# A minibinder against the helix and strands of an ArsR family regulator

The binder covered a surface made of a polar helix, rich in serine, glutamine and arginine, and the neighbouring strands with their connecting loop. This surface belonged to an ArsR family transcriptional regulator from Pseudomonadota. All structures were computed, and each effect reflects a prediction model's rating of the interface, not a measurement.

Target sequence: MQRHADEAVSVLKALGSSNRLMLVCQLLDGERAVGELAEALGLAQSVVSQHLSLLRRDGLVTGRRDGQSIYYAISDDRVHALMARLFELYCTDD

Starting binder, 92 residues: SETLLELLEEFVKEGEKKFSKDAKKSAKKLLKIIKKLEKGEEVSEDEAYDTAELLFFDAFDNDPDDAAIAFQIRFYKKLGEKLEEVKRRRAQ

Predicted structure:
């Protein structure tokens, strides 16, 4: 029980930044490179890269090399499910 | 105060014996980009970030320790600052 609560708190803390939350939201539908994420959110690439490094540290995203680019994806099905639910509750008019 | 080039050169020197062929290639390319930037020349921001991402992915894989993450964050911050500095000077 305590170990699972600590894992959940870690995820919630990692998502407790507007920029990081929006980055993970952008990854719900599939992989994205840094430039794509920066364009979608109107953020500088340096800001996106810094937040992606933090998300990788915390195990929320993973990178995949494809040619001359790294594509980032949500690394954990539980994080994906949580983010999809948050998106449904806060980012739709339903 | 450590320059962006000094930061990268130290990283590459410390890691070169352990770098994969791909990491060595990315390191060489990134060094060239940063040297141009330090001279005040414009560089492609997309190419700079993509090359840095490739280097760090190849050097650290998907399980970097806290020191590796701290270095990446510091590097990206300095890179962004230098890119903006060069843009401002060339707009004058």
């Amino acid at each position: 029980m305590q170990r699972h609560a600590d894992e959940a708190v870690s995820v919630l803390k990692a998502l407790g930044s507007s920029n990081r939350l929006m980055l993970v939201c952008q990854l719900l539908d599939g992989e994205r490179a840094v430039g794509e994420l920066a364009e979608a959110l109107g953020l500088a690439q340096s800001v996106v890269s810094q937040h992606l490094s933090l998300l990788r540290r915390d195990g929320l995203v993973t990178g995949r090399r494809d040619g001359q680019s790294i594509y980032y994806a949500i690394s954990d099905d539980r994080v994906h499910a949580l983010m999809a639910r948050l998106f449904e509750l806060y980012c739709t008019d339903d | 105060s450590e320059t962006l080039l000094e930061l990268l050169e130290e990283f590459v020197k410390e890691g070169e014996k352990k770098f994969s062929k791909d990491a060595k290639k990315s390191a060489k390319k990134l060094l060239k980009i940063i040297k141009k930037l330090e001279k005040g020349e414009e560089v492609s921001e997309d190419e700079a970030y993509d090359t840095a991402e490739l280097l760090f992915f190849d050097a650290f894989d998907n399980d970097p320790d806290d020191a590796a993450i701290a270095f990446q964050i510091r590097f990206y911050k300095k890179l962004g600052e230098k890119l903006e500095e060069v843009k401002r000077r060339r707009a004058q």

Helix 3 of the binder reached from target Gln45 and Ser46 across to Arg65 and Ile70 on the strands. Helix 4 lay along the target helix from Ser49 to Arg57. Each step made one swap in the reference, meaning the best design up to that point, and was compared with it.

## Helix 3, helix 4 and the loop between them

Step 1 changed binder Asp50 to Asn in helix 3, where the aspartate had only grazed target Gln68 and Ser69. Predicted binding was unchanged, and the starting design remained the reference. The asparagine formed a hydrogen bond to the backbone of Gln68, which apparently added little at this peripheral site.

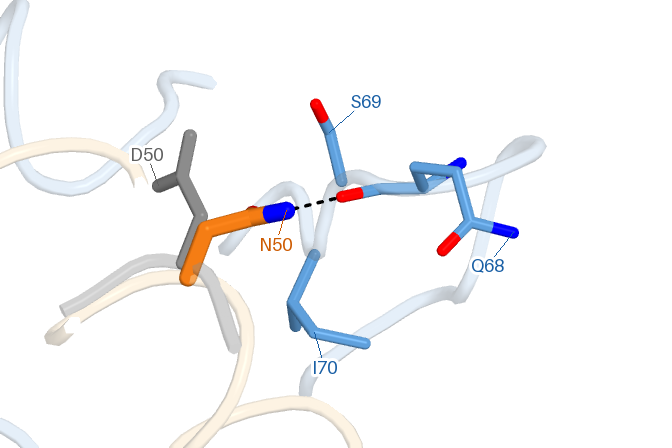
Binder Asp50 to Asn near target Gln68, Ser69 and Ile70, with the old side chain gray, the new one orange and target residues blue. Each close-up shows one of several predicted models, with close polar atoms joined by dashes; the discussion ignores those that don't recur across predictions.

Binder Asp46, also in helix 3, made a hydrogen bond to target Gln45, and step 2 swapped it to Tyr. The variant ranked lower and was dropped. It could not be placed reliably on the target, so the lost bond and the bulk of the ring were only possible explanations.

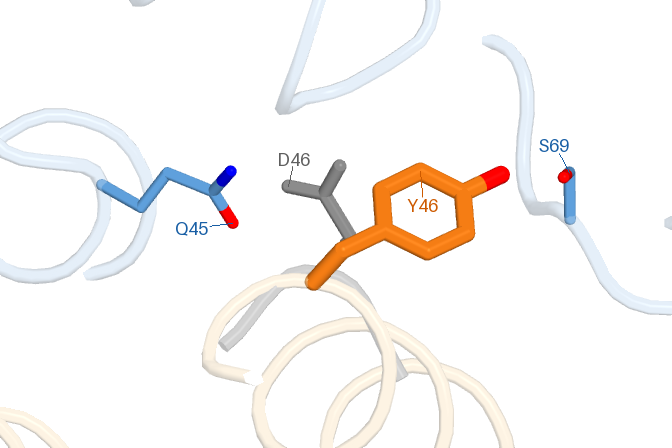
Binder Asp46 to Tyr, shown with target Gln45 and Ser69.

In step 3, binder Lys77 to His altered a helix 4 residue that lightly brushed target Gln50. The modelled interaction stayed about as strong, and lysine was retained. Histidine made similarly slight contact with Gln50, suggesting that neither side chain contributed much.

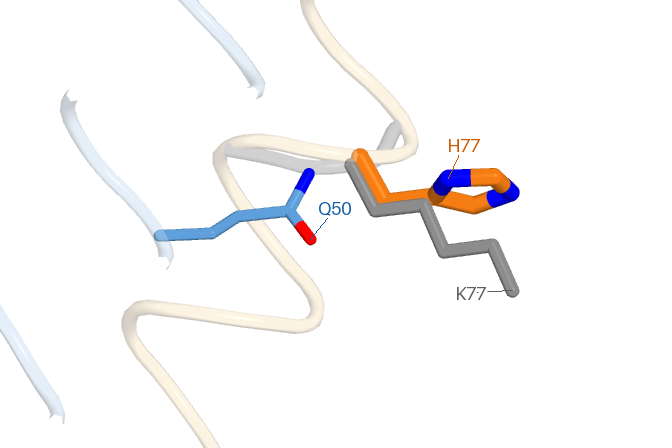
Binder Lys77 to His beside target Gln50.

Step 4 swapped binder Asn62 to Ser in the loop after helix 3. The asparagine had rested against target Thr62 and hydrogen bonded to the backbone of Gly63. The variant ranked level with the reference and was not kept. Serine gave up both contacts and just reached target Arg56, so those contacts seemed dispensable.

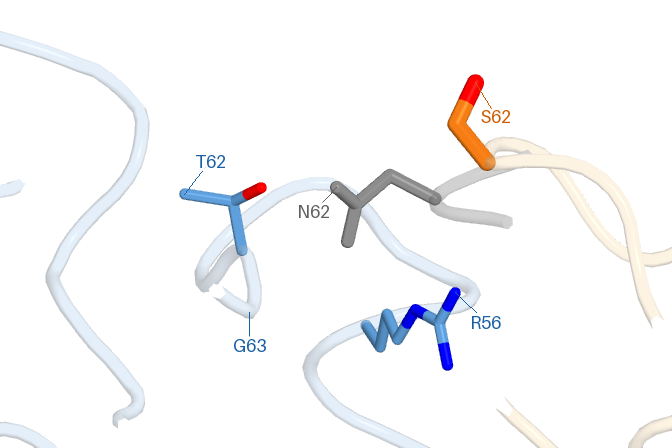
Binder Asn62 to Ser with target Arg56, Thr62 and Gly63.

Binder Tyr76 to Leu, in step 5, replaced a helix 4 ring that lay against target Ser49. Predicted binding held steady, and tyrosine stayed. Leucine leaned on target Ser46 instead, while binder Phe57 and Asn62 gained hydrogen bonds to target Arg56, with Phe57 also packing against it. The salt bridge from binder Asp22 to target Arg65 disappeared, as did the hydrogen bonds from binder Asp46 and Tyr49 to target Gln45 and Ser46. Gains and losses may have cancelled.

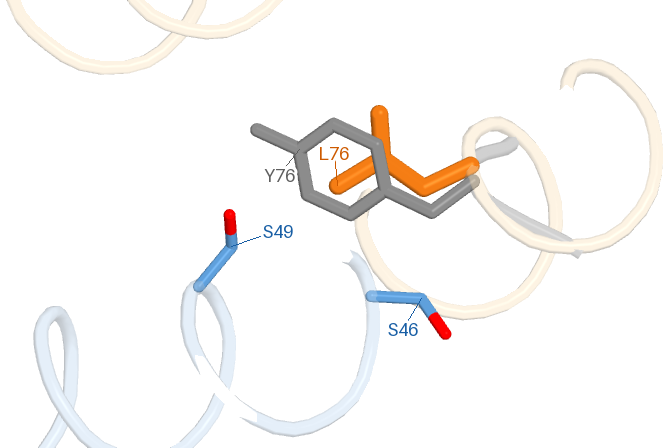
Binder Tyr76 to Leu near target Ser46 and Ser49, with the old binder laid onto the new pose.

Step 6 changed binder Asp50 to Gly, removing the side chain that skimmed target Gln68 and Ser69. This made no real difference to predicted binding, and the reference stood. Glycine had no lasting contact with the target, and binder Glu53 lost its hydrogen bond to target Ser49. With Asp, Asn and Gly ranking alike, position 50 appeared to matter little.

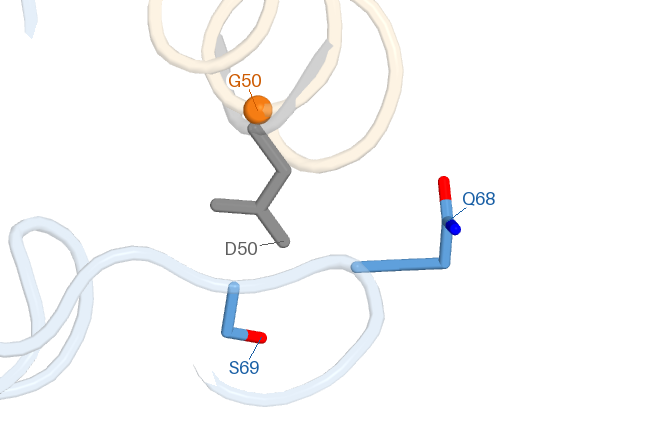
Binder Asp50 to Gly next to target Gln68 and Ser69.

## Around target Gln50, Arg56 and Arg65

Step 7 swapped binder Gln72 to Glu in helix 4, where glutamine had made only glancing contact with target Ser53 and Arg56. Predicted binding was improved, and this variant became the reference. Glutamate settled against Ser53, hydrogen bonded to it and formed a salt bridge with Arg56. A negative charge on a side chain of nearly the same shape probably suited the arginine well enough to outweigh a lost hydrogen bond between binder Glu53 and target Ser49.

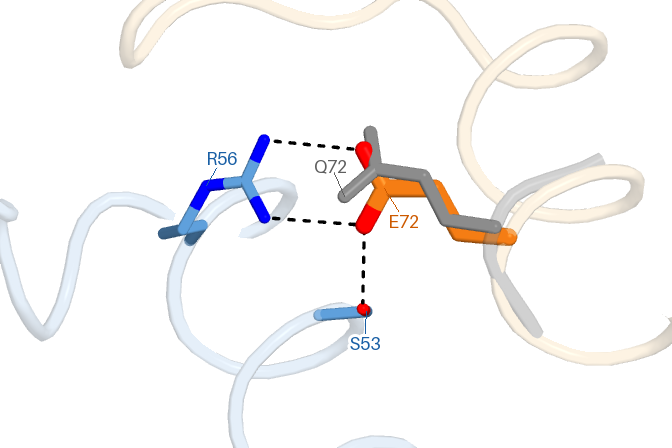
Binder Gln72 to Glu with target Ser53 and Arg56.

In the new reference, binder Lys77 sat at the fringe of target Ser46 and Gln50, and step 8 swapped it to Gln. The two designs ranked about equally, so the swap was set aside. Glutamine packed against Gln50 and hydrogen bonded to it, and binder Asn62 gained a hydrogen bond to target Thr62. Such bonds compete with bonds to water, which may explain the lack of benefit.

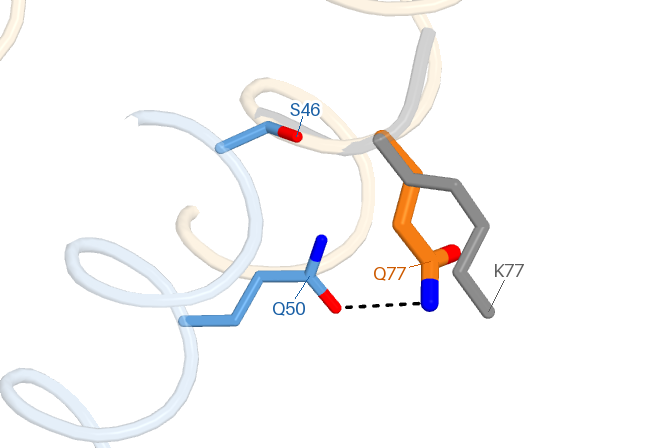
Binder Lys77 to Gln near target Ser46 and Gln50.

Step 9 changed binder Asp61 to Thr, at a loop residue whose backbone had hydrogen bonded to target Arg56. The modelled interaction was neither stronger nor weaker, and aspartate remained. Threonine held no consistent target contact, while binder Glu53 regained its bond to target Ser49. Either the loop contact was minor or the regained bond offset its loss.

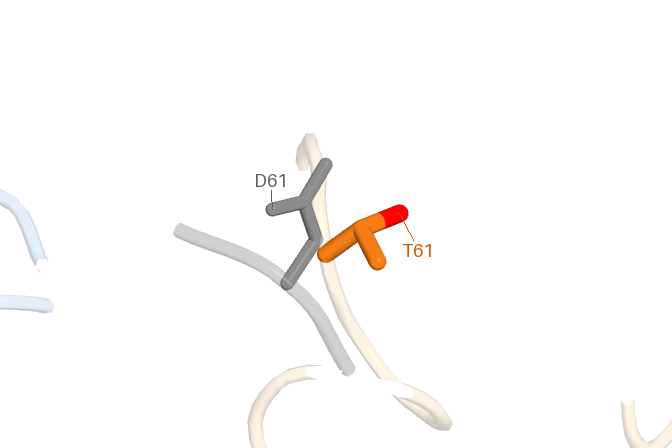
Binder Asp61 to Thr, with no target residue close enough to be drawn.

Binder Asp22 to Trp followed in step 10, at a helix 2 position that rested against target Arg65. Predicted binding was weaker, and the swap was discarded. Tryptophan hardly met Arg65, and binder Phe57 also lost its packing against that residue. A small acid probably complemented the arginine better than a large neutral ring did.

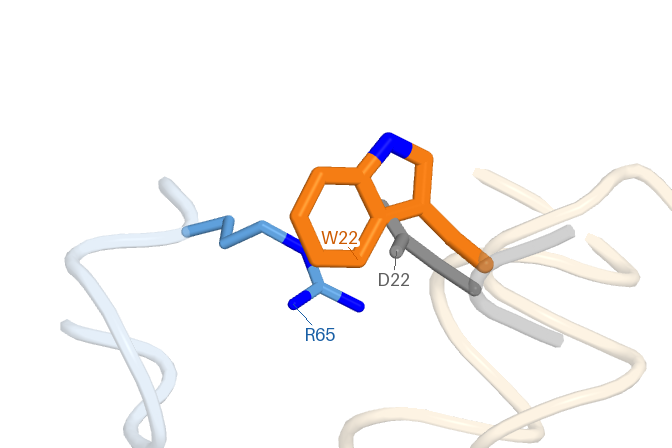
Binder Asp22 to Trp beside target Arg65.

## Helix 4 against the target helix

Step 11 repeated binder Tyr76 to Leu, now with Glu72 present. Here the tyrosine lay against target Ser49 and had a backbone hydrogen bond with Ser46. Predicted binding was greatly reduced, so tyrosine stayed. Leucine contacted target Ser49 and Gln50 but lacked the Ser46 bond, and binder Asp50 gained a hydrogen bond to target Gln45.

The same swap had been neutral in step 5, when the reference differed only at position 72. Perhaps Glu72 favored a pose that relied more on the tyrosine, although the contacts did not fully explain so large a drop. Tolerance of a swap in one design did not guarantee tolerance in a close relative.

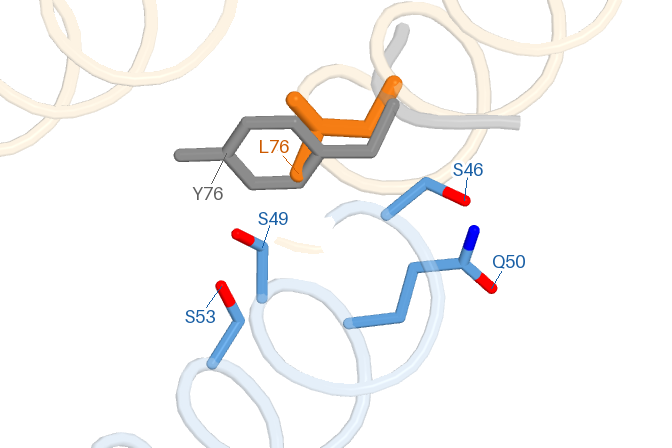
Binder Tyr76 to Leu among target Ser46, Ser49, Gln50 and Ser53.

In step 12, binder Ile73 to Leu reshaped a side chain nestled against target Gln50 and Leu54. The modelled interaction got weaker, and isoleucine was retained. Leucine touched the same residues, but binder Glu53 lost its hydrogen bond to target Tyr72. Moving the branch point of the side chain may have subtly disturbed the fit elsewhere.

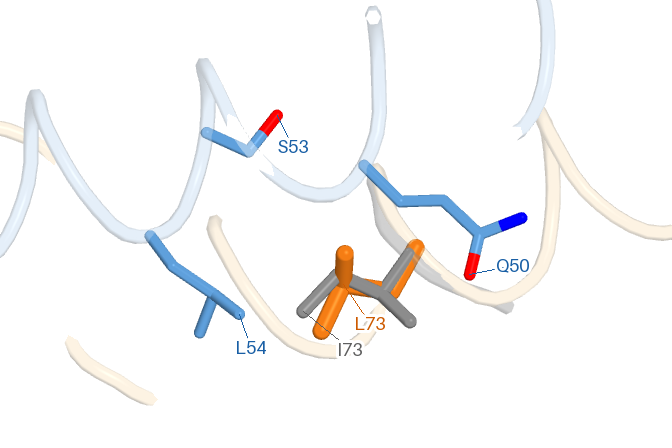
Binder Ile73 to Leu with target Gln50, Ser53 and Leu54.

Step 13 shortened binder Glu72 to Asp. The glutamate had packed and hydrogen bonded with target Ser53 and formed a salt bridge with Arg56. The swap was predicted to diminish binding and was not carried forward. Aspartate only grazed Ser53 and made no salt bridge, probably because it was too short. Binder Glu53 traded its bond to target Tyr72 for one to Ser49, and binder Phe57 and Asn62 lost their packing against target Arg65 and Thr62, respectively.

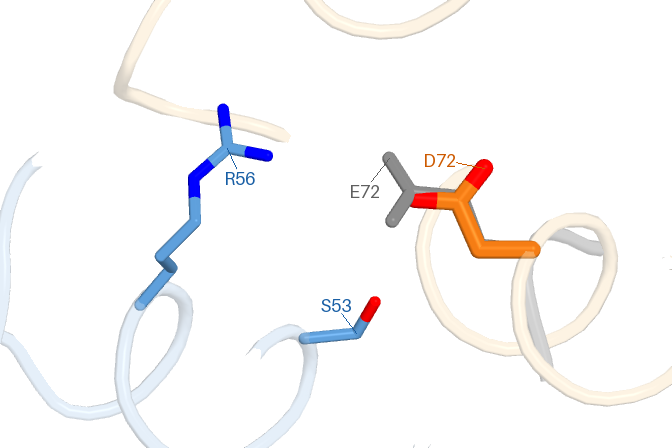
Binder Glu72 to Asp near target Ser53 and Arg56.

Binder Ile69 sat against target Ser53 and Arg57, and step 14 swapped it to Glu. The variant ranked far lower, leaving the reference in place. No trustworthy arrangement of the complex emerged. Despite the nearby arginine, the site may have been too enclosed for a long, charged side chain that is costly to remove from water.

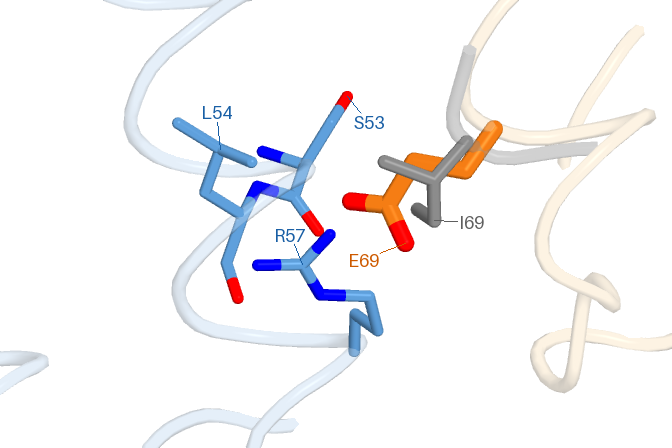
Binder Ile69 to Glu with target Ser53, Leu54 and Arg57.

Step 15, binder Glu72 to Lys, reversed the charge of the residue bonded to target Ser53 and Arg56. Predicted binding was much weaker, and glutamate stayed. The binder's placement was too uncertain for contacts to be read. Repulsion from Arg56 was a plausible cause, consistent with glutamate also outranking neutral glutamine.

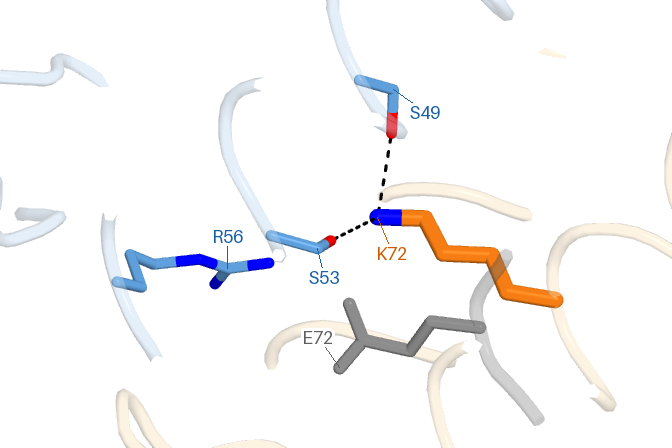
Binder Glu72 to Lys near target Ser49, Ser53 and Arg56.

Step 16 swapped binder Ile69 to Thr, again replacing the side chain that met target Ser53 and Arg57. The modelled interaction got much stronger, and the variant became the reference. Threonine kept both contacts and added target Leu54, while binder Asp66 gained a salt bridge with Arg57. Threonine branches like isoleucine but is smaller and, unlike glutamate, uncharged, so it may have let this end of the helix sit closer.

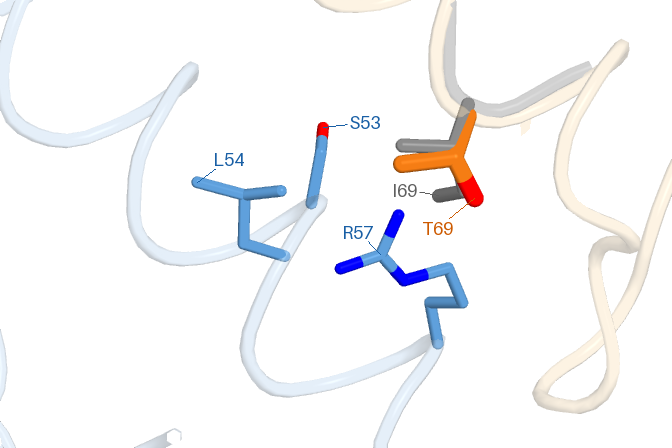
Binder Ile69 to Thr with target Ser53, Leu54 and Arg57.

In step 17, binder Lys77 to Tyr placed a ring where lysine had faintly touched target Ser46 and Gln50. Predicted binding was essentially unchanged, and the swap was not adopted. Tyrosine was just as loosely engaged with those residues, and binder Asp22 lost its salt bridge with target Arg65 at no evident cost. Position 77 again seemed peripheral.

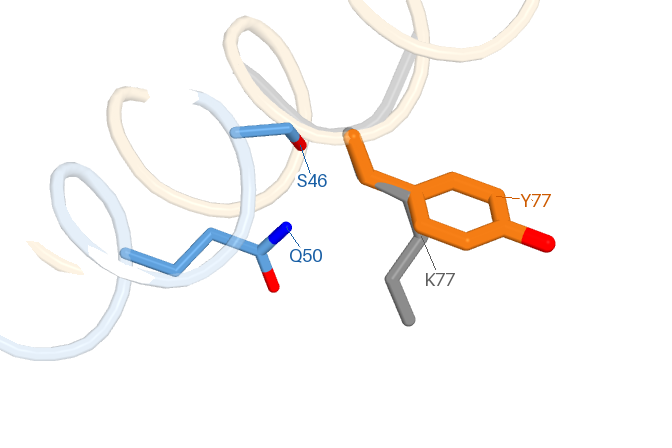
Binder Lys77 to Tyr beside target Ser46 and Gln50.

## The whole interface

The best design overall came from step 16 and carried Gln72 to Glu and Ile69 to Thr. It ranked far higher than the start, and its interface was predicted with confidence.

Final binder: SETLLELLEEFVKEGEKKFSKDAKKSAKKLLKIIKKLEKGEEVSEDEAYDTAELLFFDAFDNDPDDAATAFEIRFYKKLGEKLEEVKRRRAQ

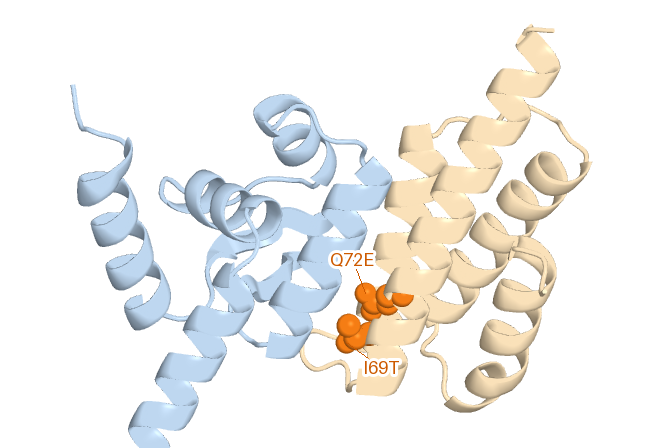
The final complex, with the target pale blue, the binder pale orange and the changed side chains, Thr69 and Glu72, as orange spheres.

## What the predictions favored on this surface

The clearest preferences lay along binder helix 4. At position 69 the predictions favored small, uncharged threonine against target Ser53, Leu54 and Arg57, accompanied by a salt bridge from binder Asp66 to Arg57. At position 72 they favored an acid long enough to reach target Ser53 and Arg56. Isoleucine was preferred to leucine at 73, facing target Gln50 and Leu54. Once Glu72 was present, tyrosine was strongly preferred to leucine at 76, near target Ser46 and Ser49.

Elsewhere, binder Asp22 beside target Arg65 and binder Asp46 beside target Gln45 both outranked large aromatic replacements. Binder Tyr49, Glu53, Leu54, Phe57, Asp58 and Pro64 also contacted the target in the final model, but were never swapped, so their requirements remained untested. Binder positions 50, 61, 62 and 77 tolerated every swap tried, and extra hydrogen bonds at 50 and 77 brought no predicted gain.

The choices to avoid in the binder, by these predictions, were glutamate at 69, a positive charge or a shorter acid at 72, leucine at 73, leucine at 76 alongside Glu72, and bulky rings at 22 and 46.